The target was ferrous iron transport protein A from Myxococcia.

Target sequence: MPSASDSSAPTVALDSLRAGERAVIATVEAEGALAQRLADLGFLPGTPISLLRRAPLGDPISFWLRGCELCLRGREARTVRVLRS

Starting binder sequence: GPEELKRRALEVAERFLERLREAFKSPVELELYKAWREESAGGESVDQYAQYRIDRKDDTWYLRIVVRVRREGDRLRARMRIELADDPEELEQ

This is the structural model for those sequences.
Amino acid sequence: MPSASDSSAPTVALDSLRAGERAVIATVEAEGALAQRLADLGFLPGTPISLLRRAPLGDPISFWLRGCELCLRGREARTVRVLRS
Amino acid sequence: GPEELKRRALEVAERFLERLREAFKSPVELELYKAWREESAGGESVDQYAQYRIDRKDDTWYLRIVVRVRREGDRLRARMRIELADDPEELEQ
Repeated sequence: MPSASDSSAPTVALDSLRAGERAVIATVEAEGALAQRLADLGFLPGTPISLLRRAPLGDPISFWLRGCELCLRGREARTVRVLRS
Repeated sequence: GPEELKRRALEVAERFLERLREAFKSPVELELYKAWREESAGGESVDQYAQYRIDRKDDTWYLRIVVRVRREGDRLRARMRIELADDPEELEQ
């Protein structure tokens, strides 16, 4: 049976993207202060985002969003669900 | 020159901060507590750094804004990088 979205791949965690991969924000599952901070920074459904690079130890991770590069820790990024483009 | 690059960097940072303030539903305090600038050896780019403490009613957090402006041909290209933290010491690492 189809999932909640039949027209696209299922959502994945933002921190699971490969370098250079593009996606569109679907939902933010973060709670409390982090959820508010992400919303304030423009993490909204429909917003394009791409993973730019990871630090040598895999954390933190840099993303491109709304004309800027934003660095998040893996634990923060995984609270964001995206649809691969 | 360098002043043109600096002006663009500050303009980009200010626009972001204005948008951030508009996102808050209550009074917020933004306190600049550290800022500096780095120029490339050839004068082709400027990195403007600024670190802010952000106070919302129930939340205090910190961010570093880095705006790089680079001359490419006859145009200026700006990129903004943002890092966030619960503790200002996290930004110093």

All structures were predicted, and every verdict on binding was computed from their interfaces rather than measured.

## Design 1

The starting binder received D59K/R81V. Its D59 had formed a salt bridge with target R37, while R81, on the fourth strand, lay against target E69 and C71. The predicted effect was strongly negative, and the swaps were dropped. No reliable pose emerged. Lysine may have turned attraction to target R37 into repulsion, although valine could also have contributed.

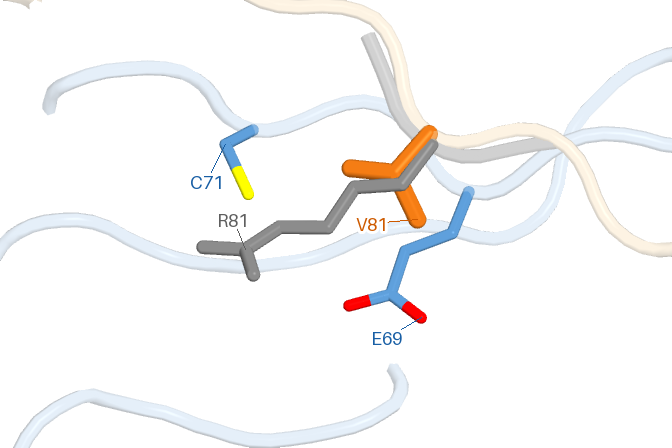
R81V overlaid on the starting pose, with the old side chain in gray, the new in orange, and target E69 and C71 in blue. Each close-up shows one of several predicted models, with close polar atoms joined by dashes; the description keeps to bonds found in a majority of the models.

## Design 2

R81K/I82F altered R81 and its neighbour I82, which touched target C68 and L70 and made backbone hydrogen bonds to target E69 and C71. This pair had a negative predicted effect and was not kept. The binder could not be placed with confidence, so crowding by the larger phenylalanine remained only a possibility.

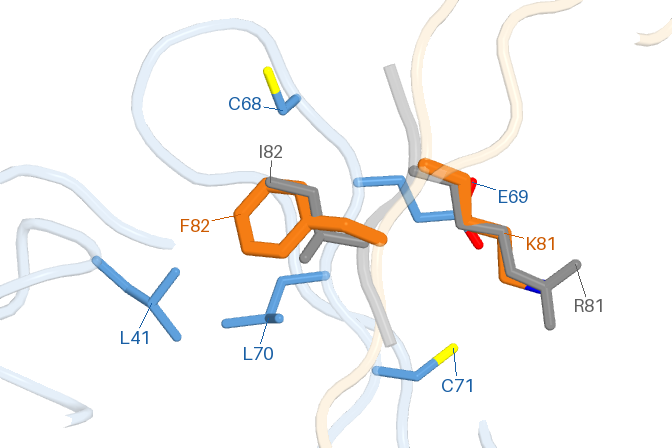
R81K/I82F beside target L41 and C68 to C71.

## Design 3

R19W/R81K/I82H changed the same two strand positions along with R19, a first-helix residue that grazed target R66. The predicted effect was sharply negative, leaving the starting binder in place. The pose was uncertain. Polar histidine may have suited the nonpolar target C68 and L70 poorly, but its role was not isolated.

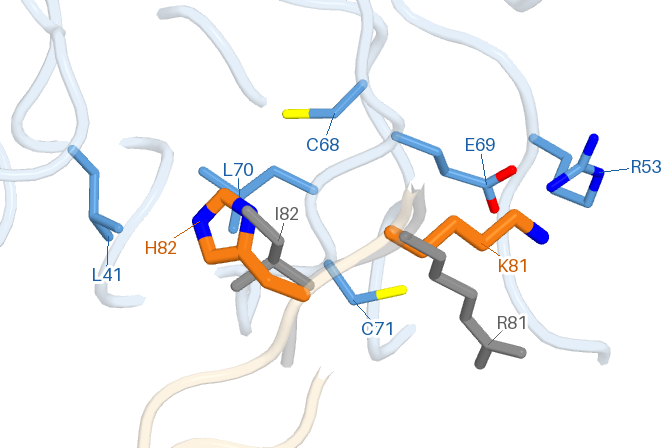
R81K/I82H overlaid on the starting pose near target L41, R53 and C68 to C71.

## Design 4

A23P/I82E replaced A23, which rested against target D40 from the first helix, and I82, beside target C68 and L70. A large negative predicted effect ruled the pair out. No dependable complex was obtained. Proline could have distorted the helix, and glutamate could have put a charge in nonpolar surroundings.

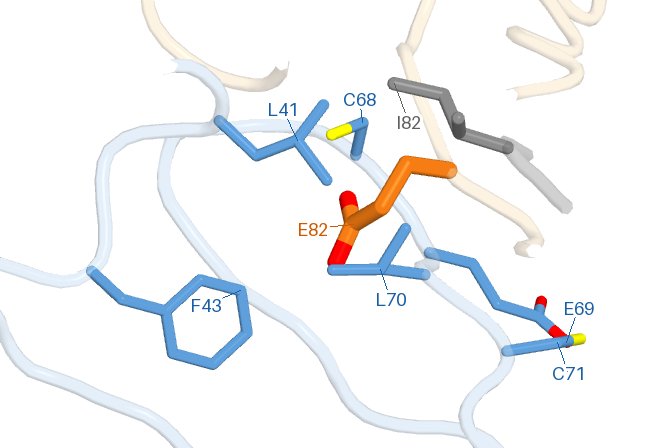
I82E overlaid on the starting pose near target L41, F43 and C68 to C71.

## Design 5

D59N/M80F/I82V changed the partner of target R37 and both strand residues touching target C68, of which M80 also shared a backbone hydrogen bond with target E69. The predicted effect was strongly negative, and the starting binder stood. Without a trustworthy pose, a lost salt bridge and disturbed strand packing were both plausible causes.

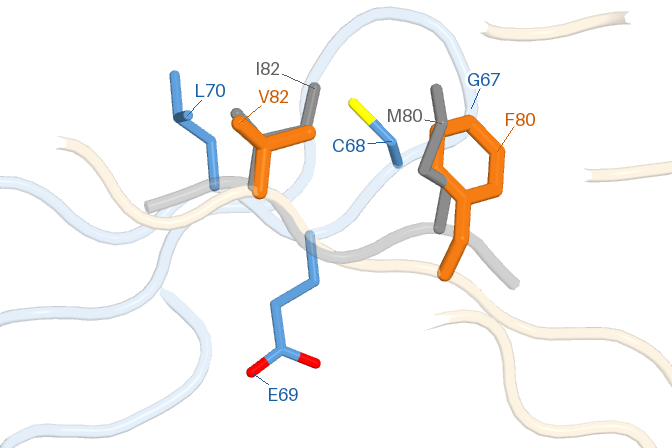
M80F/I82V beside target G67, C68, E69 and L70.

## Design 6

S26Q/R79H replaced a loop serine with no stable target contact and a fourth-strand arginine lying near the similarly charged target R53. The predicted effect was strongly positive, making this the best design so far. H79 lay against target E69 and hydrogen-bonded to it, while Q26 found no lasting partner. Exchanging repulsion for a hydrogen bond probably helped, though neither swap was tested alone.

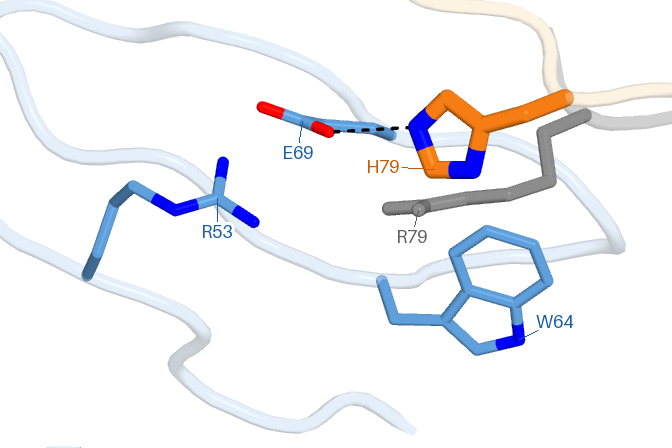
R79H among target R53, W64 and E69.

## Design 7

Design 6 next received F24K, at a loop position resting on target D40. The predicted effect was essentially neutral, and the swap was not adopted. K24 still touched target D40, and binder R81 gained a salt bridge with target E69. An aromatic ring therefore seemed dispensable here.

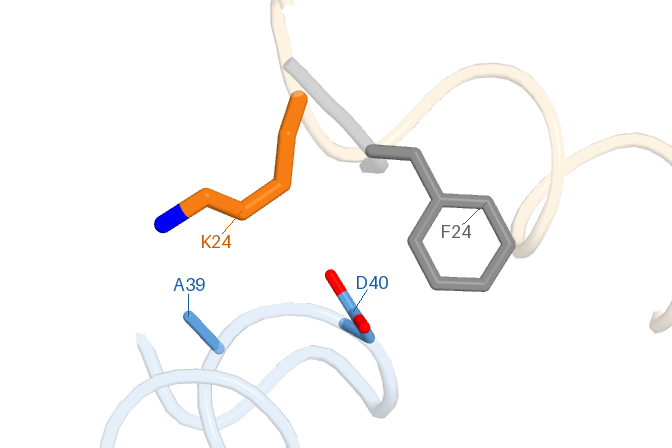
F24K near target A39 and D40, with the old binder overlaid on the new pose.

## Design 8

F24D/H79K/I82F changed residues touching target D40, E69 and L70, respectively. Together the swaps had a large negative predicted effect and were discarded. D24 and K79 made no stable contacts, and binder A23 left target D40, whereas F82 kept the backbone bonds and touched target C68 and L70. Aspartate may have been repelled by target D40, and lysine may have restored the conflict with target R53.

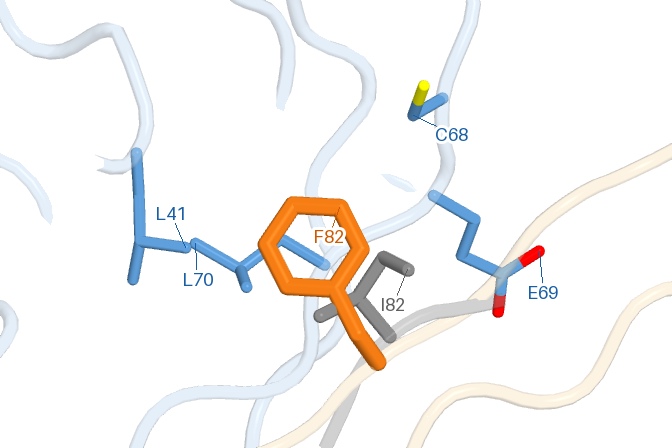
I82F beside target L41, C68, E69 and L70.

## Design 9

T60Y replaced a third-strand threonine that only brushed target R37. The predicted effect was strongly negative, so threonine stayed. Y60 had no consistent target partner, binder L20 and A23 lost target D40, and binder D59 lost target A33. The bulky ring may have acted indirectly, by disturbing the binder's own packing.

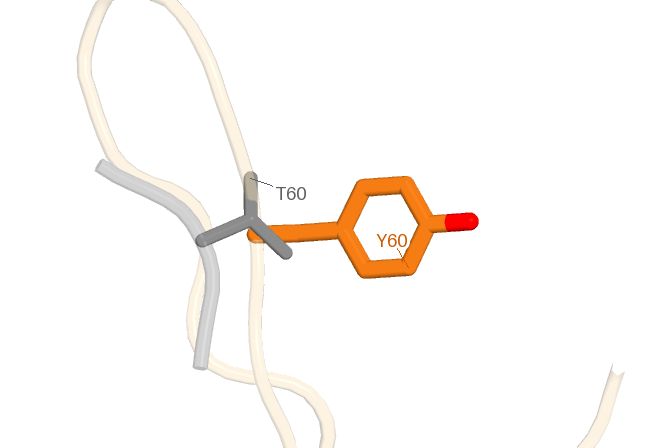
T60Y, with the old binder overlaid on the new pose and no target residue close enough to draw.

## Design 10

I82R/E90Q replaced the isoleucine against target L70 and a loop glutamate salt-bridged to target R73. With a heavily negative predicted effect, the pair was set aside. R82 kept the backbone bonds and touched target C68 and L70, but the pose shifted, the salt bridge disappeared, and binder L20 and A23 left target D40. A charge in the nonpolar patch, the missing ion pair, or both could have been responsible.

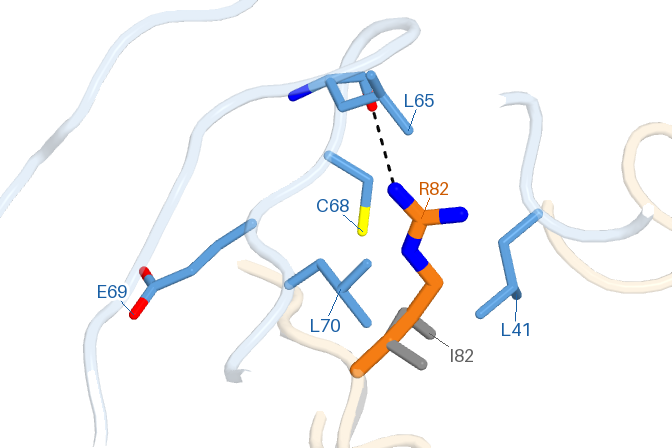
I82R among target L41, L65, C68, E69 and L70.

## Design 11

In F16W/F24L/R81G, the original F16 had grazed target L41, F24 had touched target D40, and R81 had covered target E69 and C71. The predicted effect proved strongly negative, and design 6 was retained. W16 reached target C68 and L24 stayed on target D40, but G81 scarcely met target E69, and binder L20 and A23 lost target D40. Glycine may have both stripped away packing and loosened the strand, though the other swaps could share the blame.

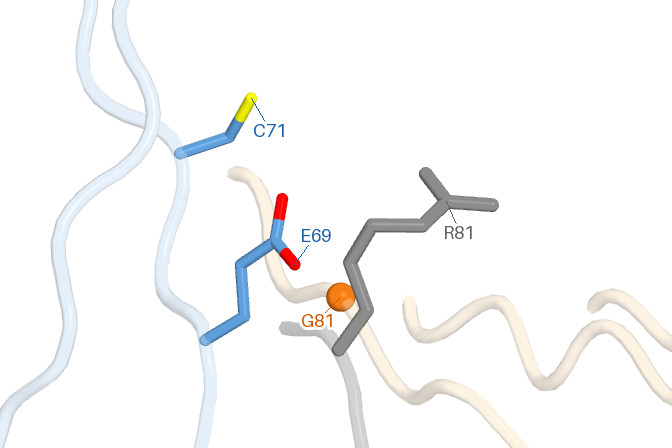
R81G beside target E69 and C71.

## Design 12

E83Q removed the charge from a fourth-strand residue lying against target C71. Its predicted effect was negative, and glutamate was kept. Q83 made the same contact, so the contacts did not explain the result. Longer-range attraction to the target's arginines may have mattered.

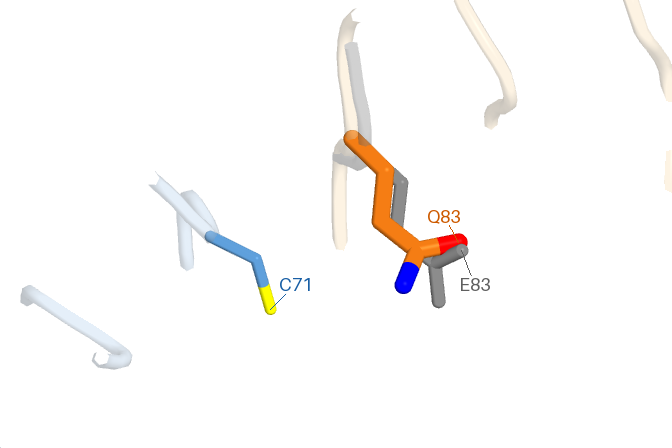
E83Q beside target C71.

## Design 13

Before R19D/D59Y/W61E, R19 hydrogen-bonded to the backbone of target R66, D59 touched target A33 and paired with target R37, and W61 lay across target R37 and L41. The predicted effect was severely negative, and none of the swaps was carried forward. No credible pose resulted, perhaps because both the salt bridge and the aromatic packing at target R37 had been removed.

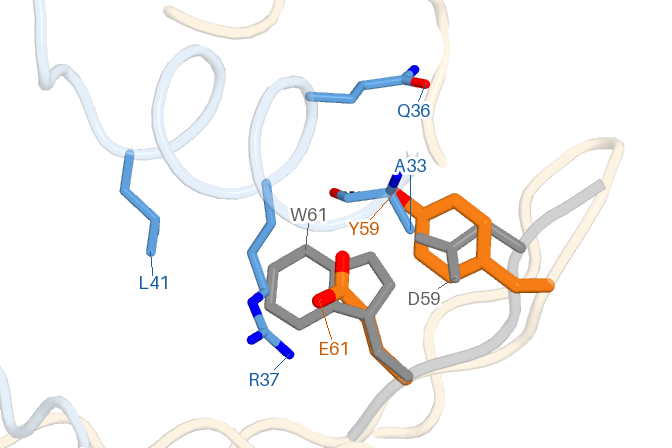
D59Y/W61E near target A33, Q36, R37 and L41.

## Design 14

L84M exchanged a fourth-strand leucine that, in design 6, touched target L41. The predicted effect was positive, and this became the best design so far. M84 lay against target R37 instead. Its longer, unbranched side chain may have adapted better to the target helix.

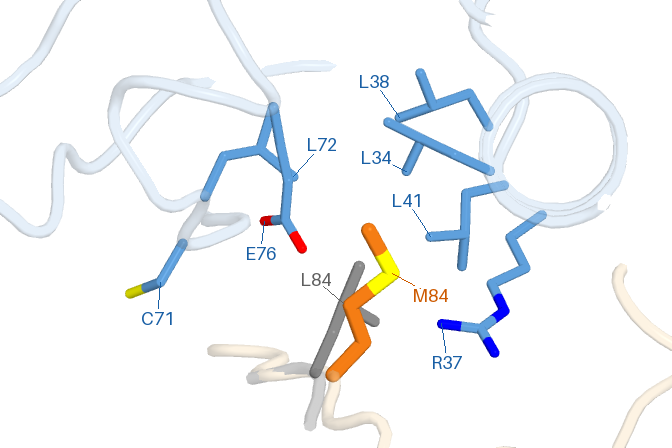
L84M among target L34, R37, L38, L41 and L72.

## Design 15

A13V/E31V/I82V was applied to design 14, in which A13 and E31 lacked stable target contacts and I82 touched target C68 and L70. A large negative predicted effect followed, and the swaps were dropped. V82 kept its backbone bonds and target L70 but lost target C68, which binder F16 now touched. Binder L20 moved from target D40 to L41, which binder L63 also reached. Valine may have underfilled position 82, or the other swaps may have disturbed the fold.

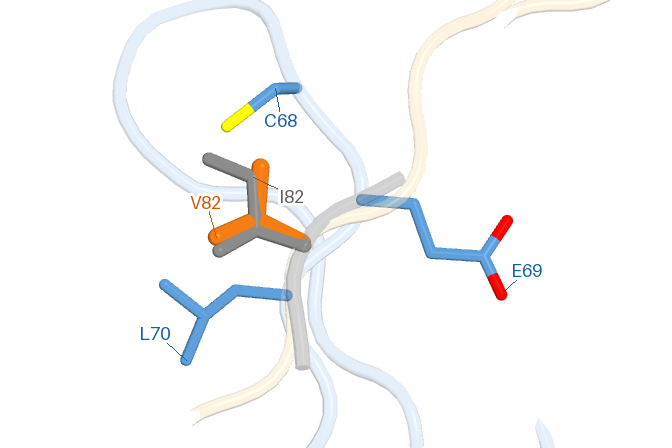
I82V beside target C68, E69 and L70.

## Design 16

I54L/R77V/M80L changed two strand residues without lasting target contacts, plus M80, which touched target C68 and bonded to the backbone of target E69. The predicted effect was positive, and this replaced design 14 as the best design so far. L80 preserved both interactions, while L54 and V77 remained unengaged. Binder R19 settled against target R66, binder Q26 and R56 gained hydrogen bonds to target Q36, and binder I82 lost target C68. Subtle repacking was a plausible cause, but no single swap could be credited.

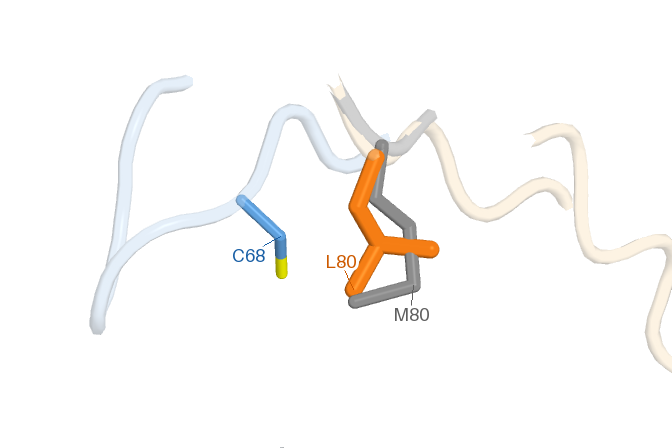
M80L beside target C68.

## Design 17

K6Y, made on design 16, replaced a first-helix lysine with no stable target contact. The predicted effect was about neutral, and lysine was retained. Y6 likewise found no partner, suggesting that this position mattered little to the interface.

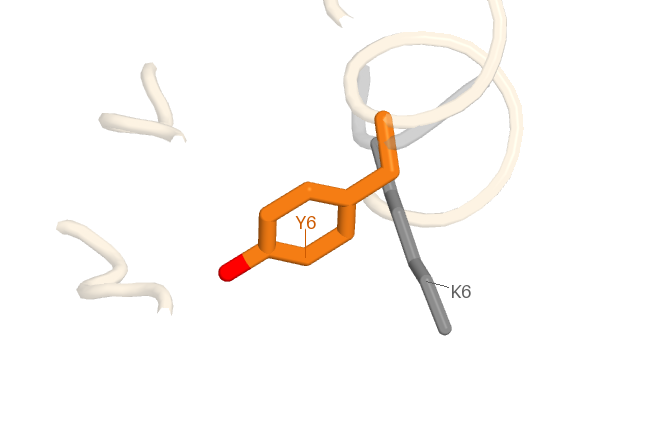
K6Y, with no target residue close enough to draw.

## The resulting binder and the target's preferences

Design 16 was the best overall. It carried S26Q/I54L/R77V/R79H/M80L/L84M, whose combined predicted effect relative to the start was strongly positive.

Final binder sequence: GPEELKRRALEVAERFLERLREAFKQPVELELYKAWREESAGGESVDQYAQYRLDRKDDTWYLRIVVRVRREGDRLVAHLRIEMADDPEELEQ

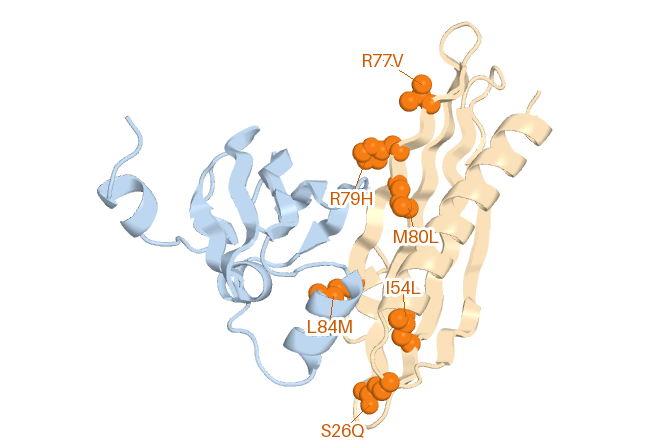
The final complex, with the target in pale blue, the binder in pale orange, and side chains differing from the start as orange spheres.

The predictions favored a binder strand pairing with the backbone of target E69 and C71 through positions 80 and 82, with leucine and isoleucine there covering target C68 and L70. Along that strand, the preferred binder had histidine at 79, arginine at 81, glutamate at 83 and methionine at 84, although M84 was not among the final model's contacts.

On the target helix, the predictions favored acidic binder D59 and D86 around target R37, and aromatic W61 across target R37 and L41. Binder R56 paired with target D40, which was flanked by nonpolar binder L20, A23 and F24, the last replaceable by lysine. Hydrogen bonds from binder Q26 and R56 to target Q36, and from binder R19 to the backbone of target R66, completed the interface.

Single swaps argued against tyrosine at binder position 60 and glutamine at 83. Less directly, because the swaps came in combinations, the predictions disfavored replacing binder I82 or D59, shortening R81, placing a positive charge near target R53, or placing an acid beside target D40.